An arginine in a loop, just ahead of a helix bearing a leucine, a histidine and a second arginine, marks this site on the plant protein BOLA2. The binder is an antibody Fv. Nothing here is measured: every structure and every effect on binding is computed.

Target sequence: MVTKEQVEASLTSKLKPIHLEVIDISGGCGSSFEVEVVSEQFEGKRLLERHRMVNAALEEEMKEIHALSIKKAQTPQQWKPPSQDSATLTKDA

Starting design: VH: QVQLVQSGAEVKKPGSSVKVSCKASGYTFRFASIHWVRQAPGQGLEWMGEILAINGLTDYNQRFKGRVTITADESTSTAYMELSSLRSEDTAVYYCAREDTLTPSSLEIWGQGTLVTVSS VL: DIVMTQTPLSLSVTPGQPASISCRSSQSLTEKQAKEGLHWYLQKPGQSPQLLIYELSNRASGVPDRFSGSGSGTDFTLKISRVEAEDVGVYYCMQNTETPITFGQGTKLEIK

Here is the predicted structure of the unmutated complex.
């Protein structure tokens, strides 16, 4: 059984996020998770590349997880840009 | 060893569709991205799109808007590219290429190419 | 779309002489600078493209050290210190900092 804490630990270790949110969407069964990841490691990476990085960080957990939904895979600047006009950031995961 | 093997050459009429396959072996297919790149006779390389095998998420070159569909079948480790409403200018060699998690954003492994000829 | 422009489009070189191929992007490549999003491929006659240089300056496996890449901003260069007969083919630069992924139009290298 994969726990929320195991998912959090793996993502933290591999991606060193500044913001991480993990939700067990299977009612606590550990079979389906929803994640939001904000990491500097995504800088210069295309959308599918970021998704690939998240899935790779969870390679061992994915052997038992039935579903993973990546709600957000952003750089810190995309998440909280230094300007007031964040609407110019158009490609969120 | 890692390799990508594509389906054979095809001759098509204008207005029809073609579906090219790209079978991967020697690695874990589900964590890779497969790209499709074409090359018209005597011309350069043109990126068509990509798919991430594990979740089926795609990203397409808008130049092909609505005519290209990329899919993957994890159980057979095979990616597919379907191009519809074929025109004579779609005559080209179609390549699949793999982008791996460990190789920084590069297309290191290429299939042998599939010639698609569109003629009346 | 980021347009990649190569010069020259054709190059005829005596064996043993150096060669240089330029690639220019229509906009500066990402905040991480060009070295992460600029790559070079060689397509030898009758073959699929093969990766030559990735992330600006890193040689792919099996690529001789006579090949080197450099550049920044919008201007990038592939150099071959001593051209050999096996180097014939078409060289492409590629950017993948954003979609669509785009290639230069190619530089054909021939032996004089």
């Amino acid at each position: 059984m994969v726990t929320k804490e195991q998912v959090e630990a793996s993502l933290t270790s591999k991606l060193k996020p500044i913001h991480l949110e993990v939700i067990d969407i299977s009612g606590g069964c550990g079979s389906s998770f929803e994640v939001e990841v904000v990491s500097e490691q995504f800088e210069g990476k295309r959308l599918l590349e970021r998704h690939r990085m998240v899935n790779a960080a969870l390679e061992e957990e994915m052997k038992e997880i039935h579903a993973l939904s990546i709600k957000k895979a952003q750089t810190p600047q995309q998440w909280k840009p230094p300007s007031q006009d964040s609407a110019t950031l158009t490609k969120d995961a | 060893q890692v390799q990508l093997v594509q389906s054979g050459a095809e001759v098509k009429k204008p207005g029809s569709s073609v579906k090219v396959s790209c079978k991967a072996s020697g690695y874990t297919f589900r964590f890779a991205s497969i790209h499709w790149v074409r090359q018209a006779p005597g011309q350069g390389l043109e990126w068509m799109g990509e798919i991430l095998a594990i979740n089926g998420l795609t990203d397409y070159n808008q130049r092909f808007k609505g005519r290209v569909t990329i899919t993957a079948d994890e159980s057979t480790s095979t990616a597919y590219m379907e191009l519809s409403s074929l025109r004579s200018e779609d005559t080209a060699v179609y390549y699949c290429a793999r982008e791996d998690t460990l190789t920084p954003s590069s297309l290191e492994i290429w299939g042998q190419g599939t010639l698609v000829t569109v003629s009346s | 779309d980021i347009v990649m422009t190569q010069t020259p489009l054709s190059l005829s070189v005596t064996p043993g002489q150096p060669a240089s191929i330029s690639c220019r992007s229509s906009q500066s490549l990402t905040e991480k600078q060009a070295k992460e999003g600029l790559h070079w491929y060689l397509q030898k006659p009758g073959q699929s493209p093969q990766l030559l240089i990735y992330e600006l300056s890193n040689r792919a496996s099996g690529v001789p050290d006579r090949f080197s890449g450099s550049g920044s901003g919008t201007d990038f260069t592939l150099k071959i210190s001593r051209v050999e007969a096996e180097d014939v083919g078409v060289y492409y630069c590629m950017q993948n900092t954003e979609t669509p992924i785009t290639f230069g139009q190619g530089t054909k290298l021939e032996i004089k």

Antibody residues are labelled heavy or light and numbered sequentially along each chain. The template is the best design so far.

## Round 1

Heavy F31 rests against target N55, heavy E99 forms salt bridges with target R46 and R52, and heavy P104 has no steady contact. What do heavy F31H, E99Q and P104T together do to affinity?

Prediction: They lower it sharply. No reliable pose emerges. Lost charge pairing is plausible, but the mutations cannot be separated here.

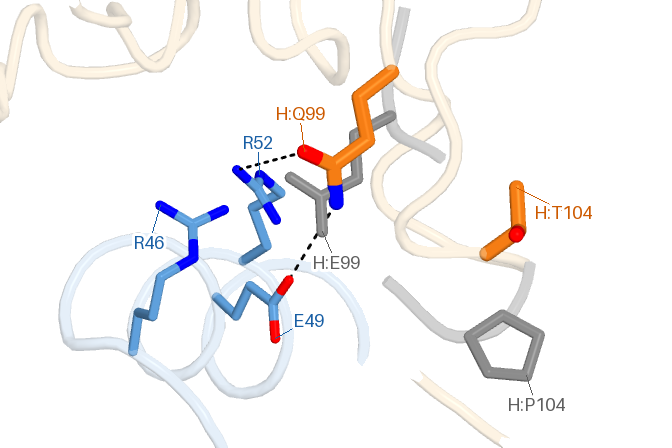
Heavy E99Q and P104T near target R46, E49 and R52, with old side chains gray, new ones orange and target residues blue. The close-ups each come from a single predicted structure, whose polar contacts are dashed; a bond that most other predictions lack is treated as absent in the text.

## Round 2

Heavy E99 also lies near the like-charged target E49. True or false: heavy E99M weakens binding.

Prediction: True, greatly. The complex is uncertain, suggesting that in this template, pairing with both arginines outweighs any repulsion.

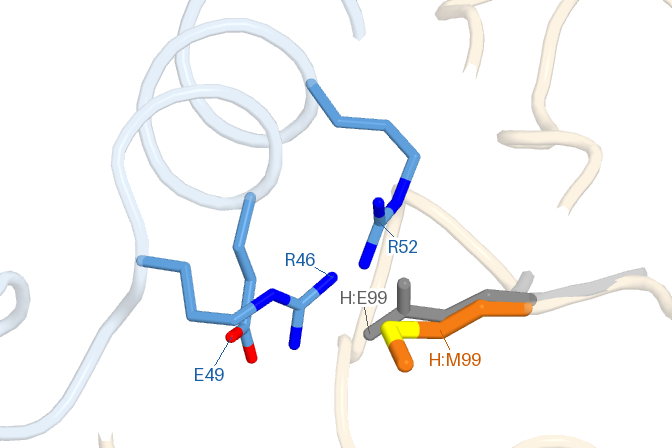
Heavy E99M overlaid on the earlier pose, with target R46, E49 and R52.

## Round 3

Heavy L57 lies against target L48 and H51. Does heavy L57I compromise recognition?

Prediction: No, it is about unchanged, and the template stays. Isoleucine keeps only the target L48 contact, which apparently suffices.

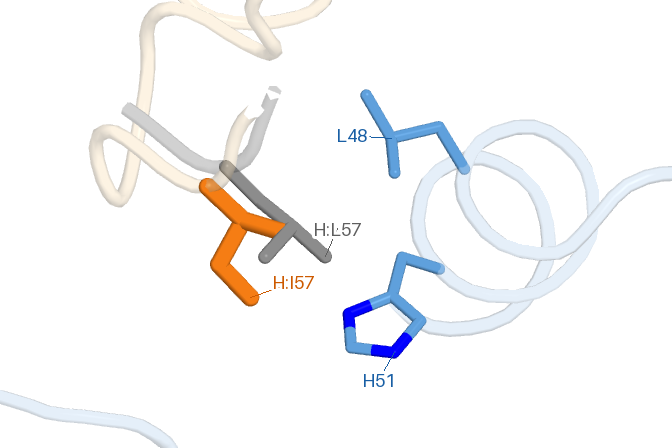
Heavy L57I beside target L48 and H51.

## Round 4

Heavy S33 and S105 hydrogen-bond to target R52 and E49 respectively, while light I101 contacts target R46. Do heavy S33Y, heavy S105Y and light I101W make a better binder?

Prediction: No, a far poorer one. It has no dependable pose, perhaps because three aromatic rings overcrowd the interface.

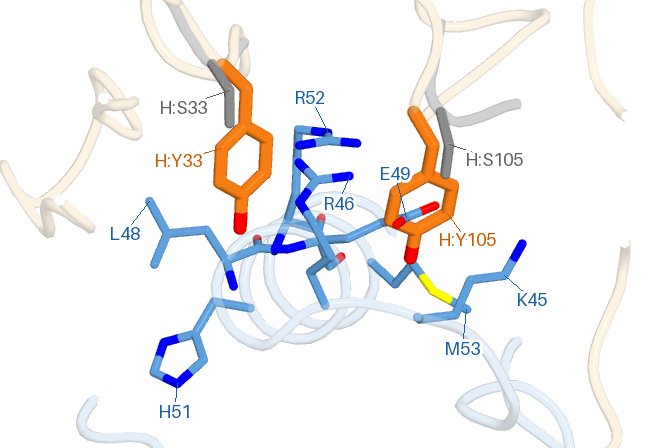
Heavy S105Y and S33Y overlaid on the earlier pose, near target R46, E49 and R52.

## Round 5

Light T30 grazes target G44. Claim: light T30S and the template bind about equally. True or false?

Prediction: False; the variant binds better and becomes the template. Serine has no steady contact, but hydrogen bonds appear from heavy N55 to target H51 and from light K32 to the target Q41 backbone. Light E36 also pairs with target K45. Losing a methyl group may let the loop resettle.

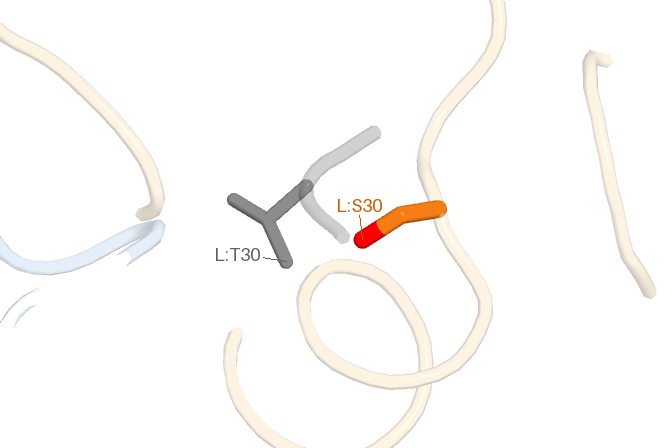
Light T30S, with the old binder overlaid on the new pose and no target residue close enough to draw.

## Round 6

Heavy H35 brushes target R46. Would heavy H35W be expected to raise or lower binding?

Prediction: Lower it, most likely. Tryptophan adds no real contact. Both newly gained hydrogen bonds vanish, as does the one from heavy S33 to target R52, so its bulk may shift the fit.

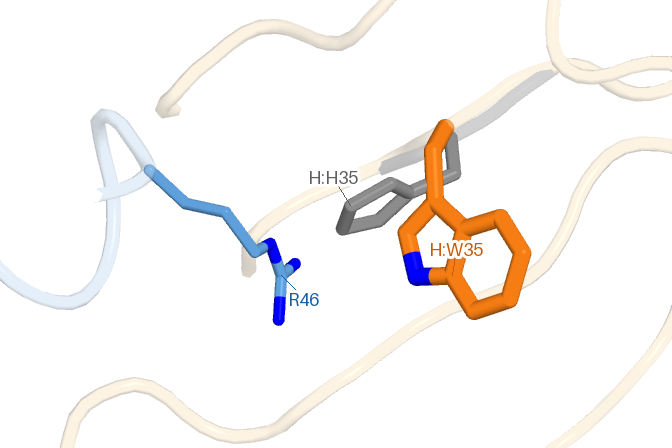
Heavy H35W near target R46, with the old binder overlaid on the new pose.

## Round 7

Heavy E50 forms a salt bridge with target R46 and leans on target L48. What does heavy E50M do to affinity?

Prediction: It lowers it steeply. No convincing pose remains. Methionine keeps the bulk without the charge, probably a poor trade beside arginine.

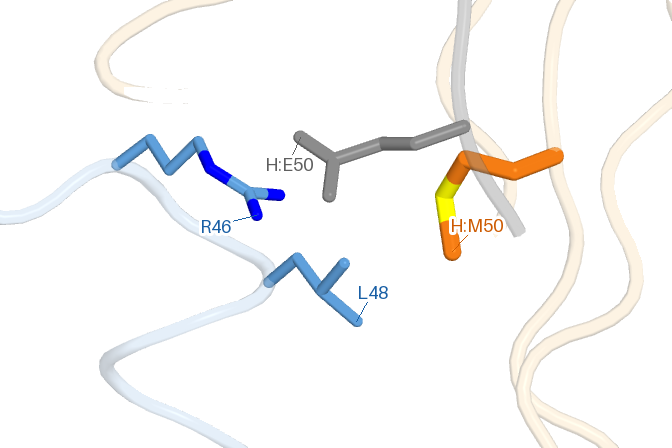
Heavy E50M beside target R46 and L48.

## Round 8

True or false: heavy E50D, shortening that same partner of target R46 and L48, weakens binding.

Prediction: True, severely. Aspartate keeps the bridge but leaves target L48. Target R46 trades heavy E99 for heavy D59, and target R52 loses heavy S33 and T101. The shorter acid may pull the network out of register.

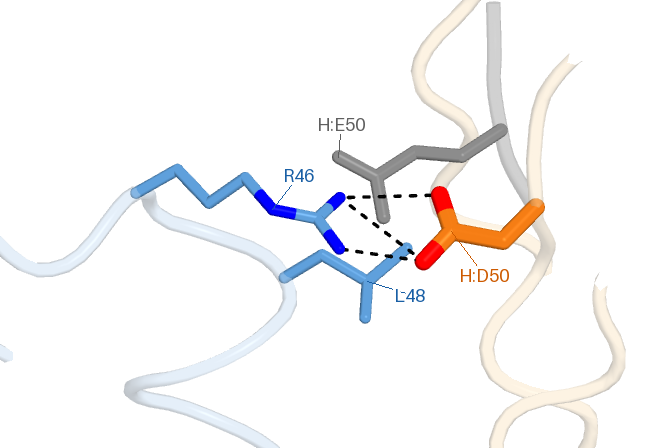
Heavy E50D beside target R46 and L48.

## Round 9

Light T97 skims target G44, K45 and R46. Does light T97S compromise recognition?

Prediction: No, recognition improves, and the mutation joins the template. Serine settles against target G44, perhaps because a smaller side chain lets that loop approach.

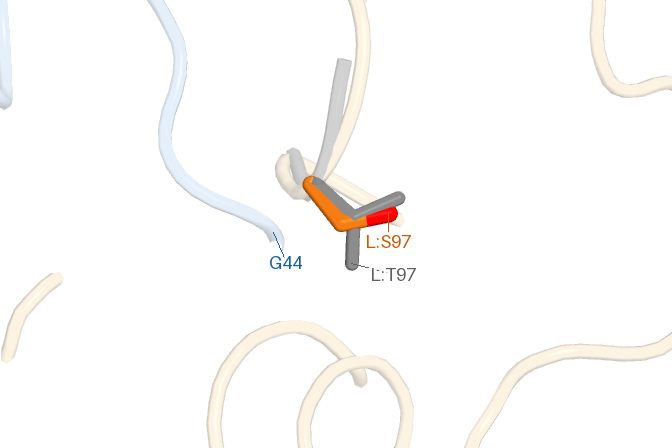
Light T97S beside target G44.

## Round 10

Heavy E99 still bridges target R46 and R52. Does heavy E99Q alone give a better binder than the template?

Prediction: No, a much poorer one. Glutamine only hydrogen-bonds to target R46, and heavy S33 and light K32 lose hydrogen bonds. Since the shape is similar, charge seems to matter in this template.

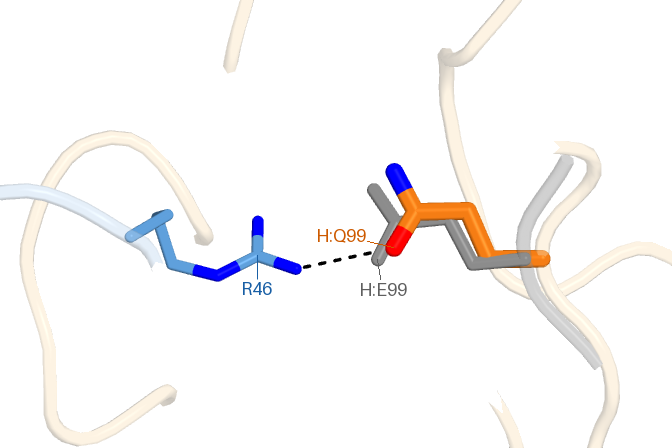
Heavy E99Q near target R46, with the old binder overlaid on the new pose.

## Round 11

Light E98 has marginal contact with target R46. Claim: light E98P leaves binding about equal. True or false?

Prediction: False; it binds far worse. Proline makes no steady contact, and light K32 loses its hydrogen bond to the target E43 backbone. A rigid residue lacking a backbone NH may distort the binder's loop.

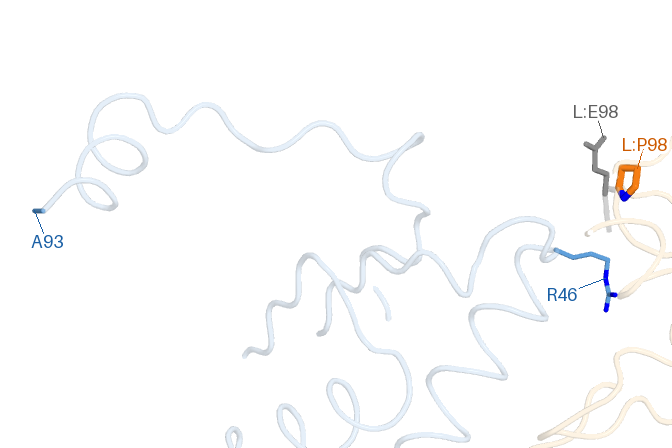
Light E98P with target R46 and A93.

## Round 12

Heavy E50 and E99 hold the target arginines, and heavy I54 touches target N55. Would heavy E50T, I54M and E99D together raise or lower binding?

Prediction: Lower it, by a wide margin. The pose is unresolved. Disturbing both acids could be responsible, though no mutation is isolated.

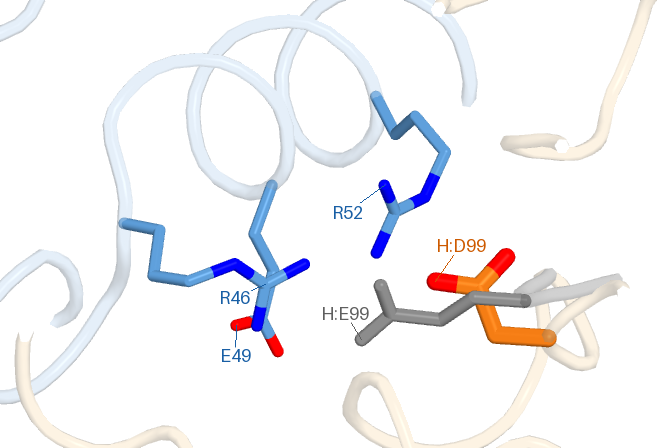
Heavy E99D overlaid on the earlier pose, with target R46, E49 and R52.

## Round 13

Heavy E50 engages target R46 and L48, heavy D100 grazes target R52, and light P100 has no stable contact. What do heavy E50A, heavy D100N and light P100G do to affinity?

Prediction: They raise it, and all three enter the template. The new residues hardly touch the target. Heavy F31 gains packing against target N55 and E59, and heavy D59 against target R46, while heavy E99 loses its bridge to that arginine. Alanine may leave room for rearrangement, but the credit belongs to the combination.

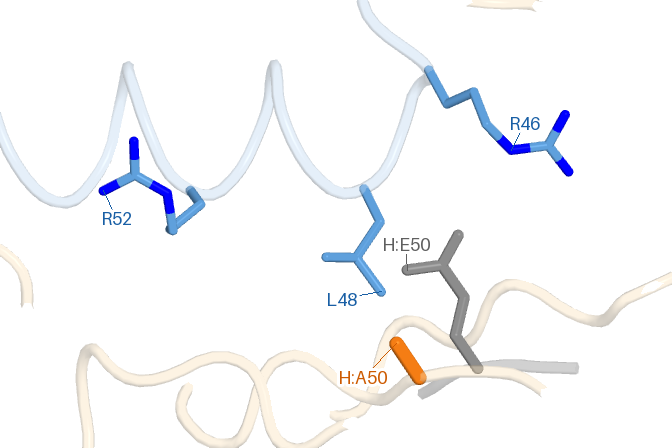
Heavy E50A with target R46, L48 and R52.

## Round 14

Heavy D59 now pairs with target R46 and contacts target L48. Heavy S33 brushes target L48 and R52, and light G100 brushes target R46. True or false: heavy S33T, heavy D59L and light G100T weaken binding.

Prediction: True, drastically. No trustworthy pose is found. Removing the acid beside target R46 is a likely, unproven cause.

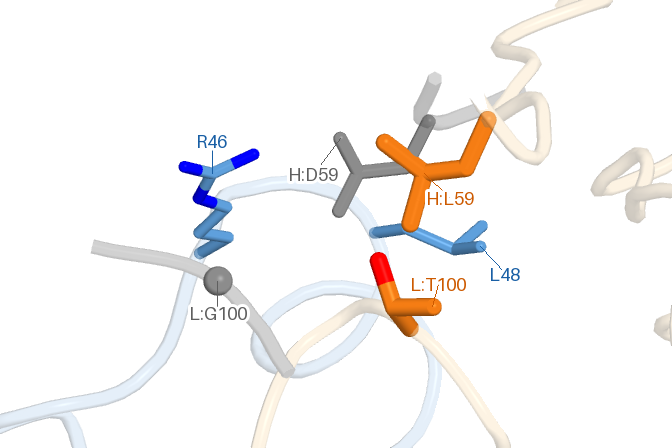
Heavy D59L and light G100T near target R46 and L48.

## Round 15

Heavy E99 now bridges only target R52. Does heavy E99L compromise recognition?

Prediction: No, it holds about steady, and the template stays. Leucine merely grazes target E49. The glutamate may matter less now that heavy D59 serves target R46.

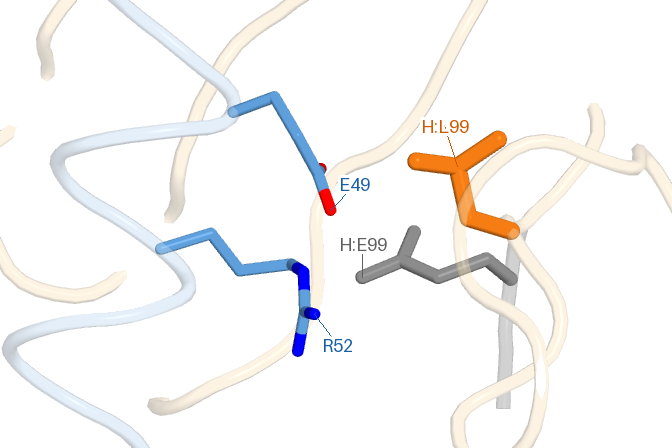
Heavy E99L near target E49 and R52.

## Round 16

Heavy I54 sits against target N55. Is the heavy I54R version a better binder?

Prediction: No, a poorer one. Arginine reaches target M62 instead. Target N55 gains a hydrogen bond from heavy N55 but loses heavy F31, suggesting that nonpolar packing is worth more here.

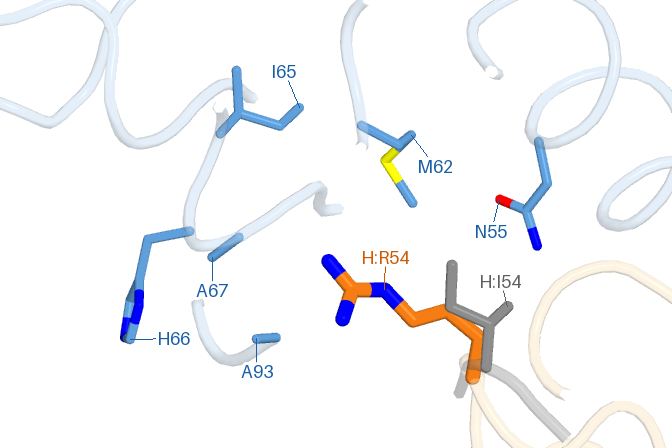
Heavy I54R with nearby target residues including N55 and M62.

## Round 17

Heavy L52 nestles among target L48, H51 and R52. Claim: heavy L52I binds about as well as the template. True or false?

Prediction: False; it binds worse. Isoleucine keeps those contacts, but heavy F31 and I54 lose packing against target N55, despite new hydrogen bonds nearby. Branching nearer the backbone may tilt the fit.

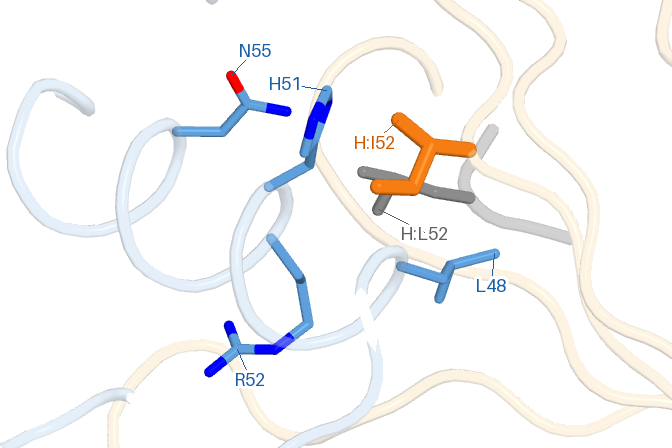
Heavy L52I among target L48, H51, R52 and N55.

## Round 18

In this template, light S97 only skims target G44 and R46. Would light S97R raise or lower binding?

Prediction: Lower it, most likely. Arginine makes the same faint contacts, and light K32 loses packing against target E43. The contacts explain little of this drop.

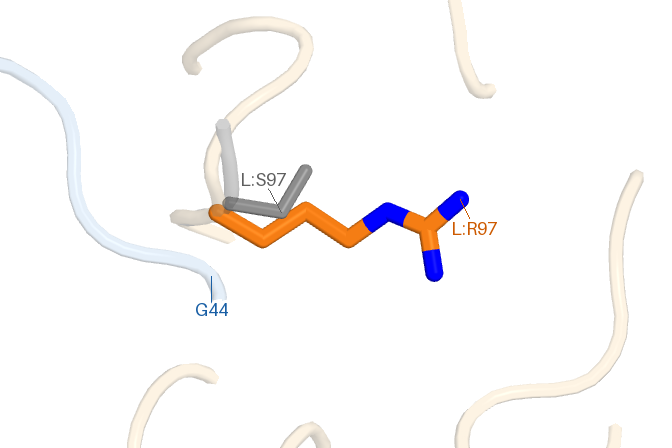
Light S97R beside target G44.

## What the target wants

The best design comes from round 13 and is predicted to bind far better than the start. It carries heavy E50A and D100N with light T30S, T97S and P100G.

Final design: VH: QVQLVQSGAEVKKPGSSVKVSCKASGYTFRFASIHWVRQAPGQGLEWMGAILAINGLTDYNQRFKGRVTITADESTSTAYMELSSLRSEDTAVYYCARENTLTPSSLEIWGQGTLVTVSS VL: DIVMTQTPLSLSVTPGQPASISCRSSQSLSEKQAKEGLHWYLQKPGQSPQLLIYELSNRASGVPDRFSGSGSGTDFTLKISRVEAEDVGVYYCMQNSETGITFGQGTKLEIK

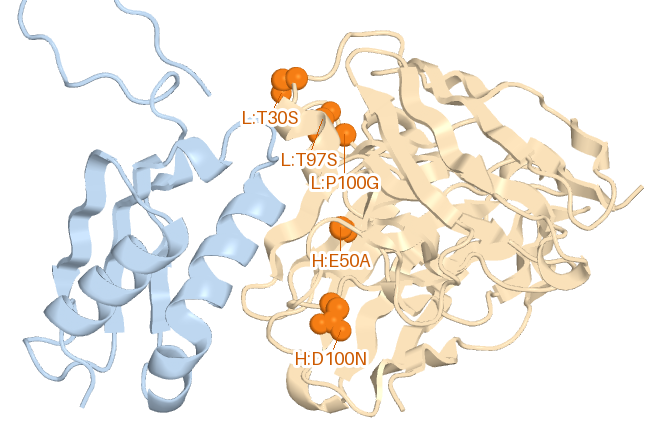
The final complex, with the target pale blue, the binder pale orange and mutated side chains as orange spheres.

Along the target helix, the predictions favor nonpolar side chains: heavy L52 and L57 over target L48 and H51, and heavy F31 and I54 around target N55. Heavy N55 adds a hydrogen bond to target H51. Isoleucine is tolerated at heavy 57 but costly at heavy 52.

They also favor well-placed acids: heavy D59 for target R46, light E36 for target K45 and heavy E99 for target R52. Heavy E99 appears replaceable by leucine once it no longer serves target R46.

Near the target loop, they favor serines at light 30 and 97, with light K32 and the light E98 backbone hydrogen-bonding to the target backbone at E43 and G44.

They disfavor proline at light 98, arginine at heavy 54 or light 97, tryptophan at heavy 35, methionine or aspartate at heavy 50, and several added aromatic rings at once.